Substitutions in an antibody Fv directed at a KTSC domain-containing protein

A helical phenylalanine, met by several light-chain residues at once, is the most distinctive feature of this site on a KTSC domain-containing protein from Solirubrobacter. Every structure here is a prediction, and every verdict on binding is computed from such structures, not measured.

The target sequence is: MTTSTTSTRELAHRRNDGLDIRLLWDAETDRVRVALHDAKTGEGFEVEVGPGERALDVFHHPFAYAAFRDAARKRSREYAGAA

The starting Fv is: VH: EVQLQESGPSLVKPSQTLSLTCSVTGDSVTSDFWSWIRKFPGNKLEYMGYIFSGGSTVYHPSLKSRISITRDTSKNQYYLQLNSVTTEDTATYYCARYDLDYWGQGTSVTVSS VL: DIVLTQSPATLSVTPGDSVSLSCRASQSGISVFHWYQQKSHESPRLLIKYVSTLHSGIPSRFSGSGSGTDFTLSINSVETEDFGMYFCQQISISSITFGGGTKLEIK

Folding the sequences together gives this model.
């Protein structure tokens, strides 16, 4: 297990109903992501802030962006199957 | 402060395309995410899809092949297009901000020959 | 998809009564859960966010609770303006779904 505490900085943090949502910046790669952990279910996910996306939009709407990424993955599998 | 208003036809024939407009005031279509929801006879609500501040979209899987949500940033409007409608698409259609804290008044659409 | 079943379908009460409306999920793993009110000839109105947080402007007689698959909207001392439909909603990565609604009506 590798730790990334020195290369990763928490830029923002919010919590609602056991949902723990963090905006993280990786100083080595200059990438920003949102990490969500749900204490109620023990599940979570991460969403990278992509080109043309606003970091605060992802931070405030992590489920919207996670759903968008999931739909894009399904679309890619469909194309691979057709090819 | 944020206000949404739906407009479009109240009657559409089967196999045609349903086209609705949502006019937004008090907020920008590029500053937030915007949804279409419909309520069927019998009070069943369905979340149809939404458009991101950047213009990407997410759709309900059952509608994916025939739904399109688009926008015109200069008019501060976003649109629903639902192709190949049937009587099963008869519903009250609502536009709403993604967080569902602001809704339009709703527009009743009947699909009938 | 996660199916939300609301019960009862209709609840008849007298103003001043305290009531609870039930919403049950078909499976665990609910991350985000909200409640909405819709009065006759009006659009839906957000009442409660994240199970128990009152939305701005909502009277304190409304409250929400629950976890897992069982969620409850409570109205302490129903007022005449509270009659109408109540809907629950869940948001997950895979779907956004609503319950079938509970009609709160005057007895």
């Amino acid at each position: 297990m590798t730790t990334s505490t020195t290369s990763t900085r928490e830029l923002a943090h919010r919590r609602n109903d056991g949902l723990d949502i963090r905006l993280l910046w990786d100083a080595e790669t200059d990438r920003v992501r949102v990490a969500l952990h749900d204490a109620k279910t023990g599940e979570g996910f991460e969403v990278e802030v992509g080109p043309g996306e606003r970091a605060l939009d992802v931070f405030h709407h992590p489920f919207a962006y996670a759903a968008f990424r999931d739909a894009a993955r399904k679309r890619s599998r469909e194309y691979a199957g057709a090819a | 402060e944020v206000q949404l208003q739906e407009s479009g036809p109240s009657l559409v024939k089967p196999s045609q395309t349903l086209s609705l407009t949502c006019s937004v005031t008090g907020d920008s279509v590029t500053s937030d995410f915007w949804s279409w929801i419909r309520k069927f006879p019998g009070n069943k609500l369905e979340y149809m899809g939404y458009i991101f501040s950047g213009g990407s979209t997410v759709y309900h899987p059952s509608l994916k092949s025939r739904i399109s949500i688009t926008r015109d940033t200069s008019k501060n409007q976003y649109y629903l297009q639902l192709n190949s409608v049937t009587t099963e698409d008869t519903a009250t259609y609502y536009c709403a901000r993604y967080d569902l804290d602001y809704w339009g008044q709703g527009t009743s659409v009947t699909v009938s020959s | 998809d996660i199916v939300l079943t609301q019960s009862p379908a209709t609840l008849s009460v007298t103003p001043g009564d305290s009531v609870s409306l039930s919403c049950r999920a078909s499976q665990s793993g609910i991350s985000v859960f909200h409640w909405y009110q819709q009065k006759s000839h009006e659009s839906p109105r957000l009442l409660i966010k994240y199970v128990s947080t009152l939305h701005s402007g909502i009277p304190s007689r409304f409250s929400g609770s629950g976890s897992g698959t069982d969620f409850t909207l409570s109205i302490n001392s129903v007022e005449t303006e509270d009659f109408g439909m109540y809907f629950c909603q869940q948001i997950s990565i895979s779907s956004i779904t609503f319950g079938g609604g509970t009609k709160l009506e005057i007895k």

Numbering runs sequentially along each chain, and residues without a chain label belong to the target. The phenylalanine is F63. Its helical neighbors A64, Y65 and F68 face the heavy chain, while N16, D17, L19 and D38 face the light chain. Each design is built on, and compared with, the best one so far, the incumbent.

The first design makes two heavy-chain substitutions: D to M at position 32, which grazes H61, and Y to I at position 98, which lies against H61 and A64. It ranks far lower. No reliable pose emerges, so the cause cannot be traced.

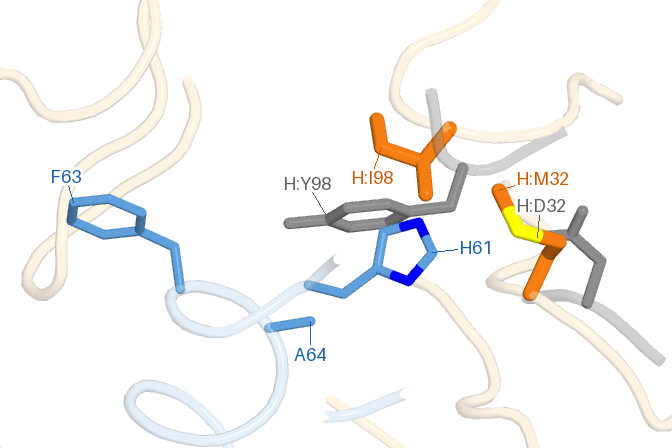
Heavy-chain Y to I at position 98 and D to M at position 32 are overlaid on the earlier pose near H61 and A64, with old side chains gray, new ones orange and target residues blue. These views use one predicted model apiece and draw its polar contacts as dashes; a bond that most other predictions lack is treated as absent in the text.

The second design changes heavy-chain Y to E at position 98, light-chain Y to S at position 50, and light-chain I to F at position 93. The tyrosines cover H61 and A64, and N16 and L19, respectively, while the isoleucine meets F45, A66 and D70. The predicted effect is neutral, and the incumbent stays. The glutamate keeps H61, the serine only brushes D17, and the phenylalanine keeps F45. The pose shifts, and new heavy-chain hydrogen bonds to H61, D57 and R69 may offset the lost packing.

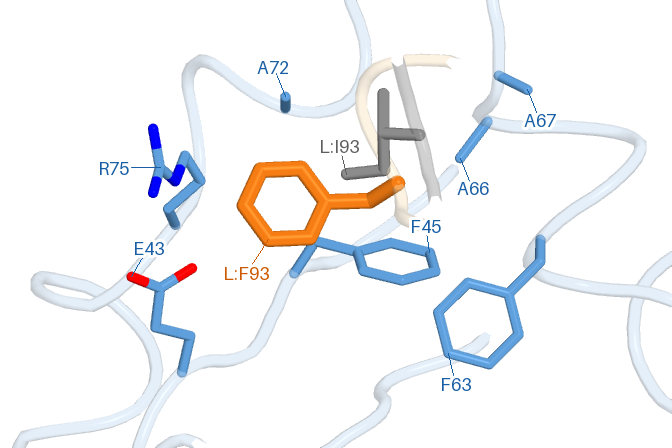
Light-chain I to F at position 93 is shown with F45, F63 and A66.

In the third design, the heavy chain takes D to Y at position 32, beside H61, and F to W at position 52, against A64, Y65 and F68. The light chain takes V to L at position 32, on F63, and V to R at position 51, on D17. Computed binding goes down. The arginine forms a salt bridge with D17 but approaches the like charge of K40. The tryptophan trades A64 and F68 for E53, and heavy-chain hydrogen bonds to R54 and D57 disappear, suggesting that the added bulk unseats these loops.

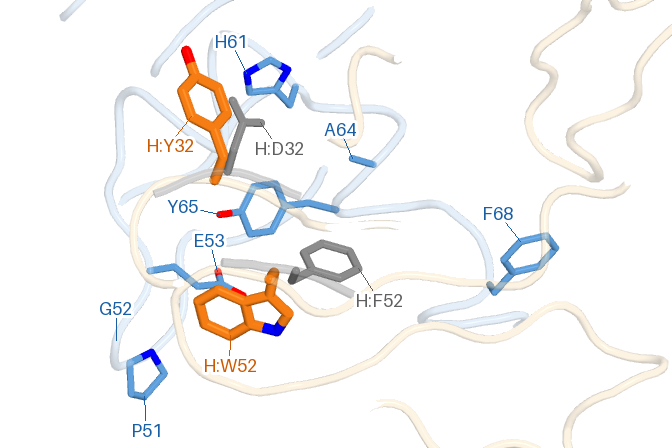
Heavy-chain F to W at position 52 and D to Y at position 32 appear with E53, H61, Y65 and F68.

The fourth design substitutes heavy-chain Y to H at position 50, which hydrogen-bonds to the A64 backbone. It adds light-chain S to I at position 31, a hydrogen-bond partner of D38 and K40, and I to R at position 93, on F45, A66 and D70. The combination is predicted to be strongly deleterious. There is no dependable pose to inspect, although losing two hydrogen-bonding hydroxyls is a plausible cost.

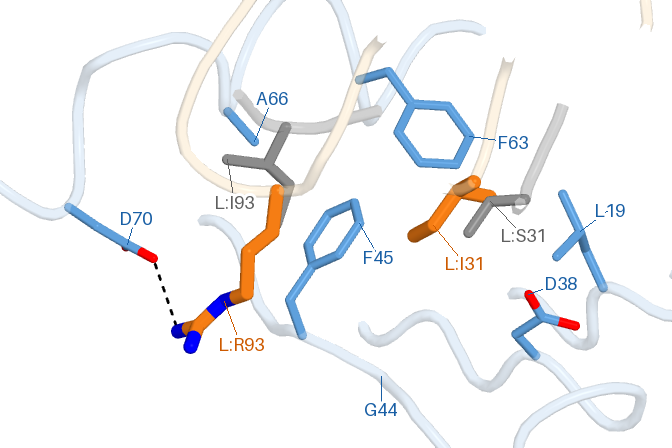
Light-chain S to I at position 31 and I to R at position 93 are drawn with D38, F45, F63 and D70.

The fifth design has three heavy-chain substitutions: T to I at position 30, bonded through the backbone to R54; F to L at position 33, on D57, H61, A64 and Y65; and F to Y at position 52, on A64, Y65 and F68. Light-chain Y to F at position 50, over N16 and L19, accompanies them. The predicted effect is strongly negative. These mostly conservative changes leave no credible pose, and so no structural explanation.

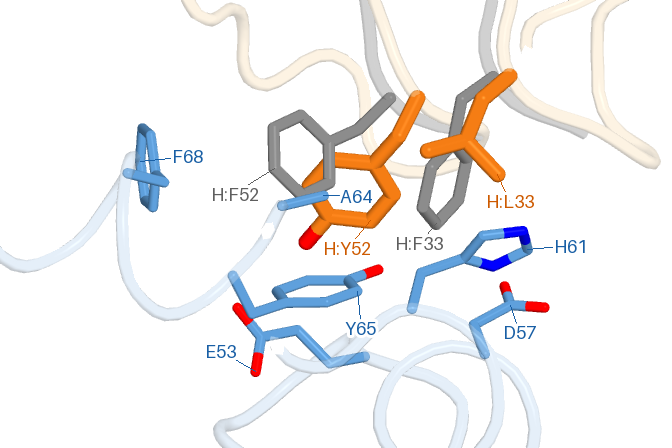
Heavy-chain F to Y at position 52 and F to L at position 33 are superposed on the earlier pose near H61, A64, Y65 and F68.

The sixth design pairs heavy-chain F to L at position 52, on A64, Y65 and F68, with light-chain S to E at position 92, at the margin of F63. It ranks higher and becomes the incumbent. The leucine retains Y65 and F68, while the glutamate remains peripheral. A smaller, flexible hydrophobe may fit these two rings more easily, though the substitutions are not tested apart.

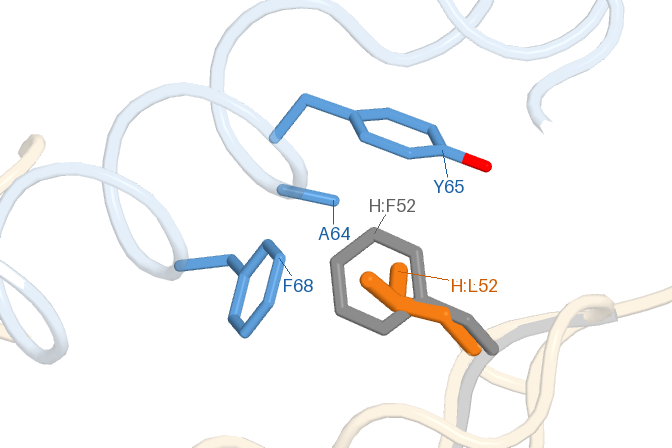
Heavy-chain F to L at position 52 is shown with A64, Y65 and F68.

In the seventh design, the heavy-chain substitutions are Y to Q at position 50, bonded to A64; S to D at position 56, on F68; and D to E at position 99, bonded to H61. The light chain takes I to V at position 93, which now touches F45, F63, A66 and D70. Computed binding falls sharply. The valine keeps most of its packing, but the hydrogen bonds to A64 and H61 are lost and a carboxylate sits against F68. The heavy-chain changes are therefore the likelier cause.

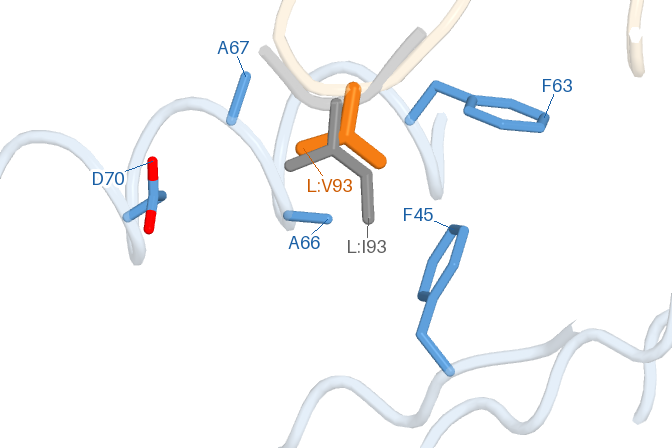
Light-chain I to V at position 93 appears with F45, F63, A66 and A67.

The eighth design introduces heavy-chain F to P at position 33, which spans D57, H61, A64 and Y65. In the light chain it makes Y to Q at position 50, on N16 and L19; V to T at position 51, on D17; and I to K at position 91, on F63. The set is predicted to be beneficial, and all four are carried forward. The glutamine hydrogen-bonds to N16 and the threonine to D17, which probably suits this polar edge. The lysine still lies against F63, presumably through its aliphatic stem. The proline touches only H61, and heavy-chain L52 now reaches A64.

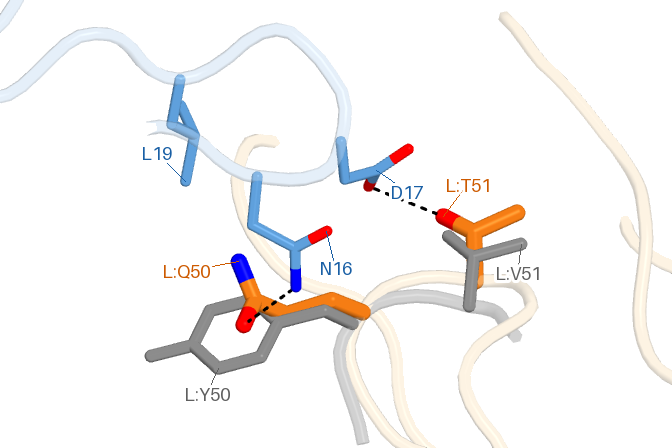
Light-chain Y to Q at position 50 and V to T at position 51 are drawn with N16, D17 and L19.

The ninth design combines heavy-chain S to F at position 56, against F68, with light-chain V to R at position 32, against F63. It ranks well below the incumbent. Both new residues keep their partners, but the pose moves and light-chain S31 loses K40 and F63. The larger side chains probably crowd closely fitted positions.

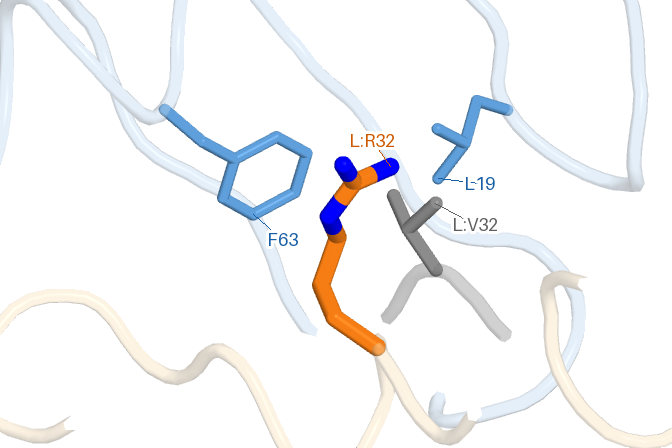
Light-chain V to R at position 32 is shown with L19 and F63.

The tenth design makes heavy-chain S to T at position 53, here only loosely near R54, D57 and Y65. Two light-chain reversions join it: Q to Y at position 50, which bonds to N16 and touches D17, and E to S at position 92, at the edge of F63. Computed binding goes up, giving a new incumbent. The threonine hydrogen-bonds to D57 and Y65, perhaps because its branch holds the hydroxyl in place. The tyrosine covers N16, D17 and L19, and light-chain S31 regains its bond to D38. Any of these could contribute.

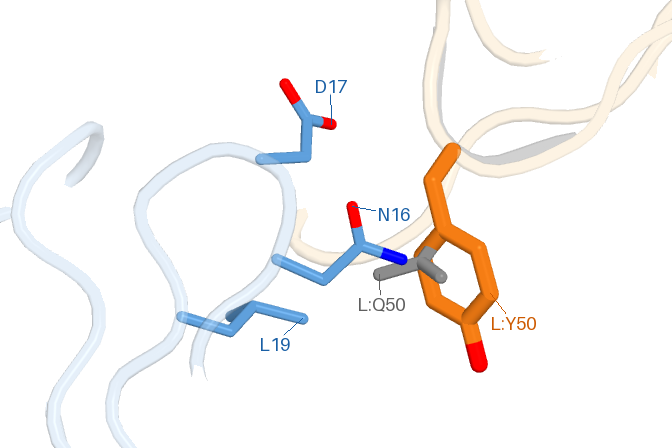
Light-chain Q to Y at position 50 appears with N16, D17 and L19.

In the eleventh design, the heavy chain takes T to Y at position 53, bonded to D57 and Y65, and V to Y at position 58, on F68. The light chain takes G to H at position 29, near T41, and S to M at position 31, which engages D38, K40 and F63. The predicted effect is markedly negative. Heavy-chain Y53 meets R54 instead, and the other new residues scarcely reach the target. Losing hydrogen bonds on both sides of the site is the likely reason.

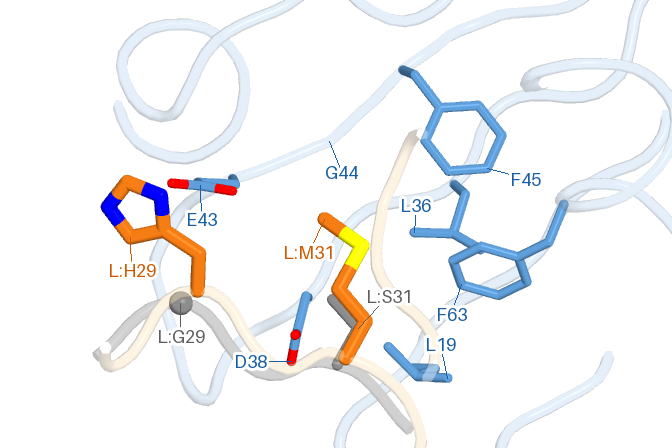
Light-chain S to M at position 31 and G to H at position 29 are drawn with L19, D38, E43 and F63.

The twelfth design makes heavy-chain L to F at position 52, on A64, Y65 and F68, and light-chain Y to N at position 50, over N16, D17 and L19. It ranks much lower. The phenylalanine misses F68, and the asparagine makes only glancing contact. Neighboring hydrogen bonds, from heavy-chain T53 to Y65 and light-chain T51 to D17, also break, so both substitutions may disturb their loops.

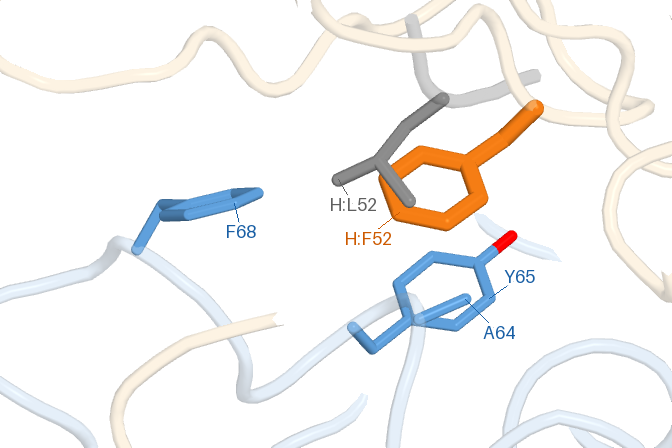
Heavy-chain L to F at position 52 is shown with A64, Y65 and F68.

The thirteenth design is confined to the heavy chain: D to G at position 32, beside H61; L to F at position 52, on A64, Y65 and F68; and V to L at position 58, on F68. It is predicted to be deleterious. The phenylalanine keeps all of leucine's partners, and the new leucine adds A67, yet heavy-chain T53 again loses its bond to Y65. The recurrence suggests that a ring at position 52 interferes with that neighbor.

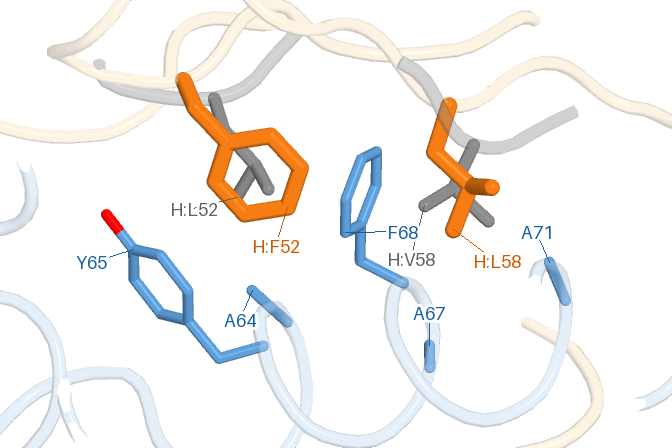
Heavy-chain L to F at position 52 and V to L at position 58 appear with Y65, A67 and F68.

The fourteenth design makes heavy-chain T to S at position 53, bonded to D57 and Y65, and Y to F at position 98, which covers H61 and bonds to the A64 backbone. It adds light-chain T to V at position 51, bonded to D17, and K to Q at position 91, on F63. Computed binding drops steeply. The glutamine keeps F63, but all these hydrogen bonds vanish. Similar shape seems insufficient without a well-placed hydroxyl.

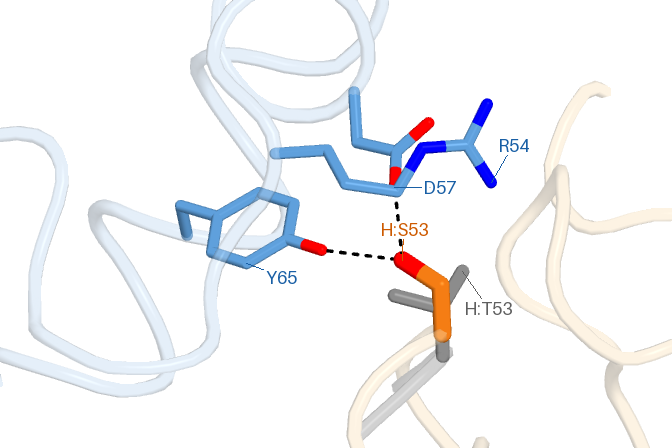
Heavy-chain T to S at position 53 is drawn with R54, D57 and Y65.

The fifteenth design alters the heavy chain with L to R at position 52, on A64, Y65 and F68; Y to F at position 98, on H61 and A64; and T to V at position 57 and D to S at position 99, which skirt F68 and H61 respectively. It ranks far below the incumbent. No trustworthy pose results, but a charge among aromatic rings and the missing tyrosine hydroxyl are reasonable suspects.

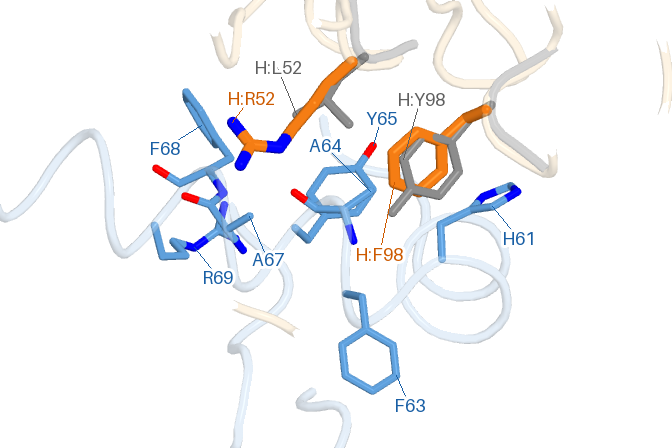
Heavy-chain Y to F at position 98 and L to R at position 52 are overlaid on the earlier pose near H61, A64, Y65 and F68.

The sixteenth design makes heavy-chain T to D at position 30 and S to Q at position 31, both bonded through the backbone to R54, and Y to M at position 50, bonded to A64. Light-chain Y to R at position 50, over N16, D17 and L19, completes it. The predicted effect is strongly negative. The arginine forms salt bridges with D17 and D38 but comes close to K40. The pose shifts and the hydrogen bonds to R54 and A64 are lost, as is that of light-chain T51 to D17, apparently outweighing the new ion pairs.

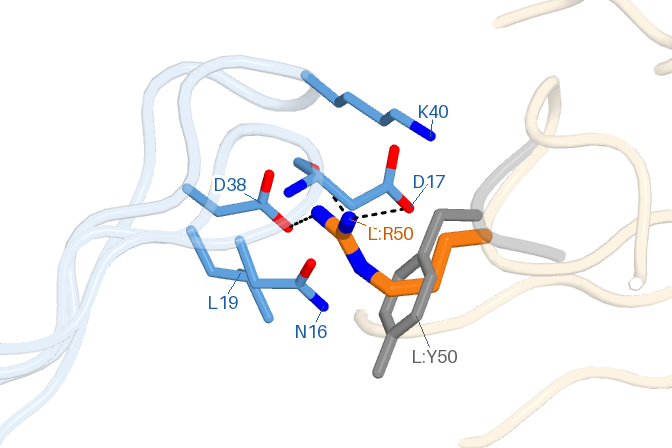
Light-chain Y to R at position 50 is shown with D17, D38 and K40, with the old binder laid onto the new pose.

The tenth design is thus the best overall, ranking far higher than the start, with a confidently predicted interface. It differs from the start at heavy-chain P33, L52 and T53 and light-chain T51 and K91.

Its sequence is: VH: EVQLQESGPSLVKPSQTLSLTCSVTGDSVTSDPWSWIRKFPGNKLEYMGYILTGGSTVYHPSLKSRISITRDTSKNQYYLQLNSVTTEDTATYYCARYDLDYWGQGTSVTVSS VL: DIVLTQSPATLSVTPGDSVSLSCRASQSGISVFHWYQQKSHESPRLLIKYTSTLHSGIPSRFSGSGSGTDFTLSINSVETEDFGMYFCQQKSISSITFGGGTKLEIK

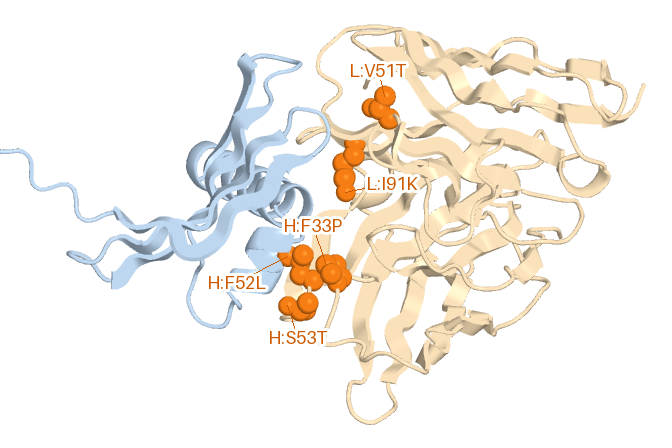
The final complex has the target in pale blue and the binder in pale orange, with side chains that differ from the start as orange spheres.

The predictions favor compact packing on the target's aromatic residues, bordered by hydrogen bonds, although every substitution was judged in combination. In the heavy chain, they favor leucine at position 52 against Y65 and F68, threonine at 53 for D57 and Y65, and small residues at 56 and 58 beside F68. Proline suffices at 33, and tyrosines at 50 and 98 reach the A64 backbone. In the light chain, they favor serine at 31 for D38 and K40, threonine at 51 for D17, and tyrosine at 50, where glutamine also serves. Light-chain V32 and K91 lie on F63, and I93 on F45. The changes to avoid, on these predictions, are added bulk around F63 and F68, loss of the bonding hydroxyls, and arginine near D17, where a salt bridge comes with the nearby charge of K40.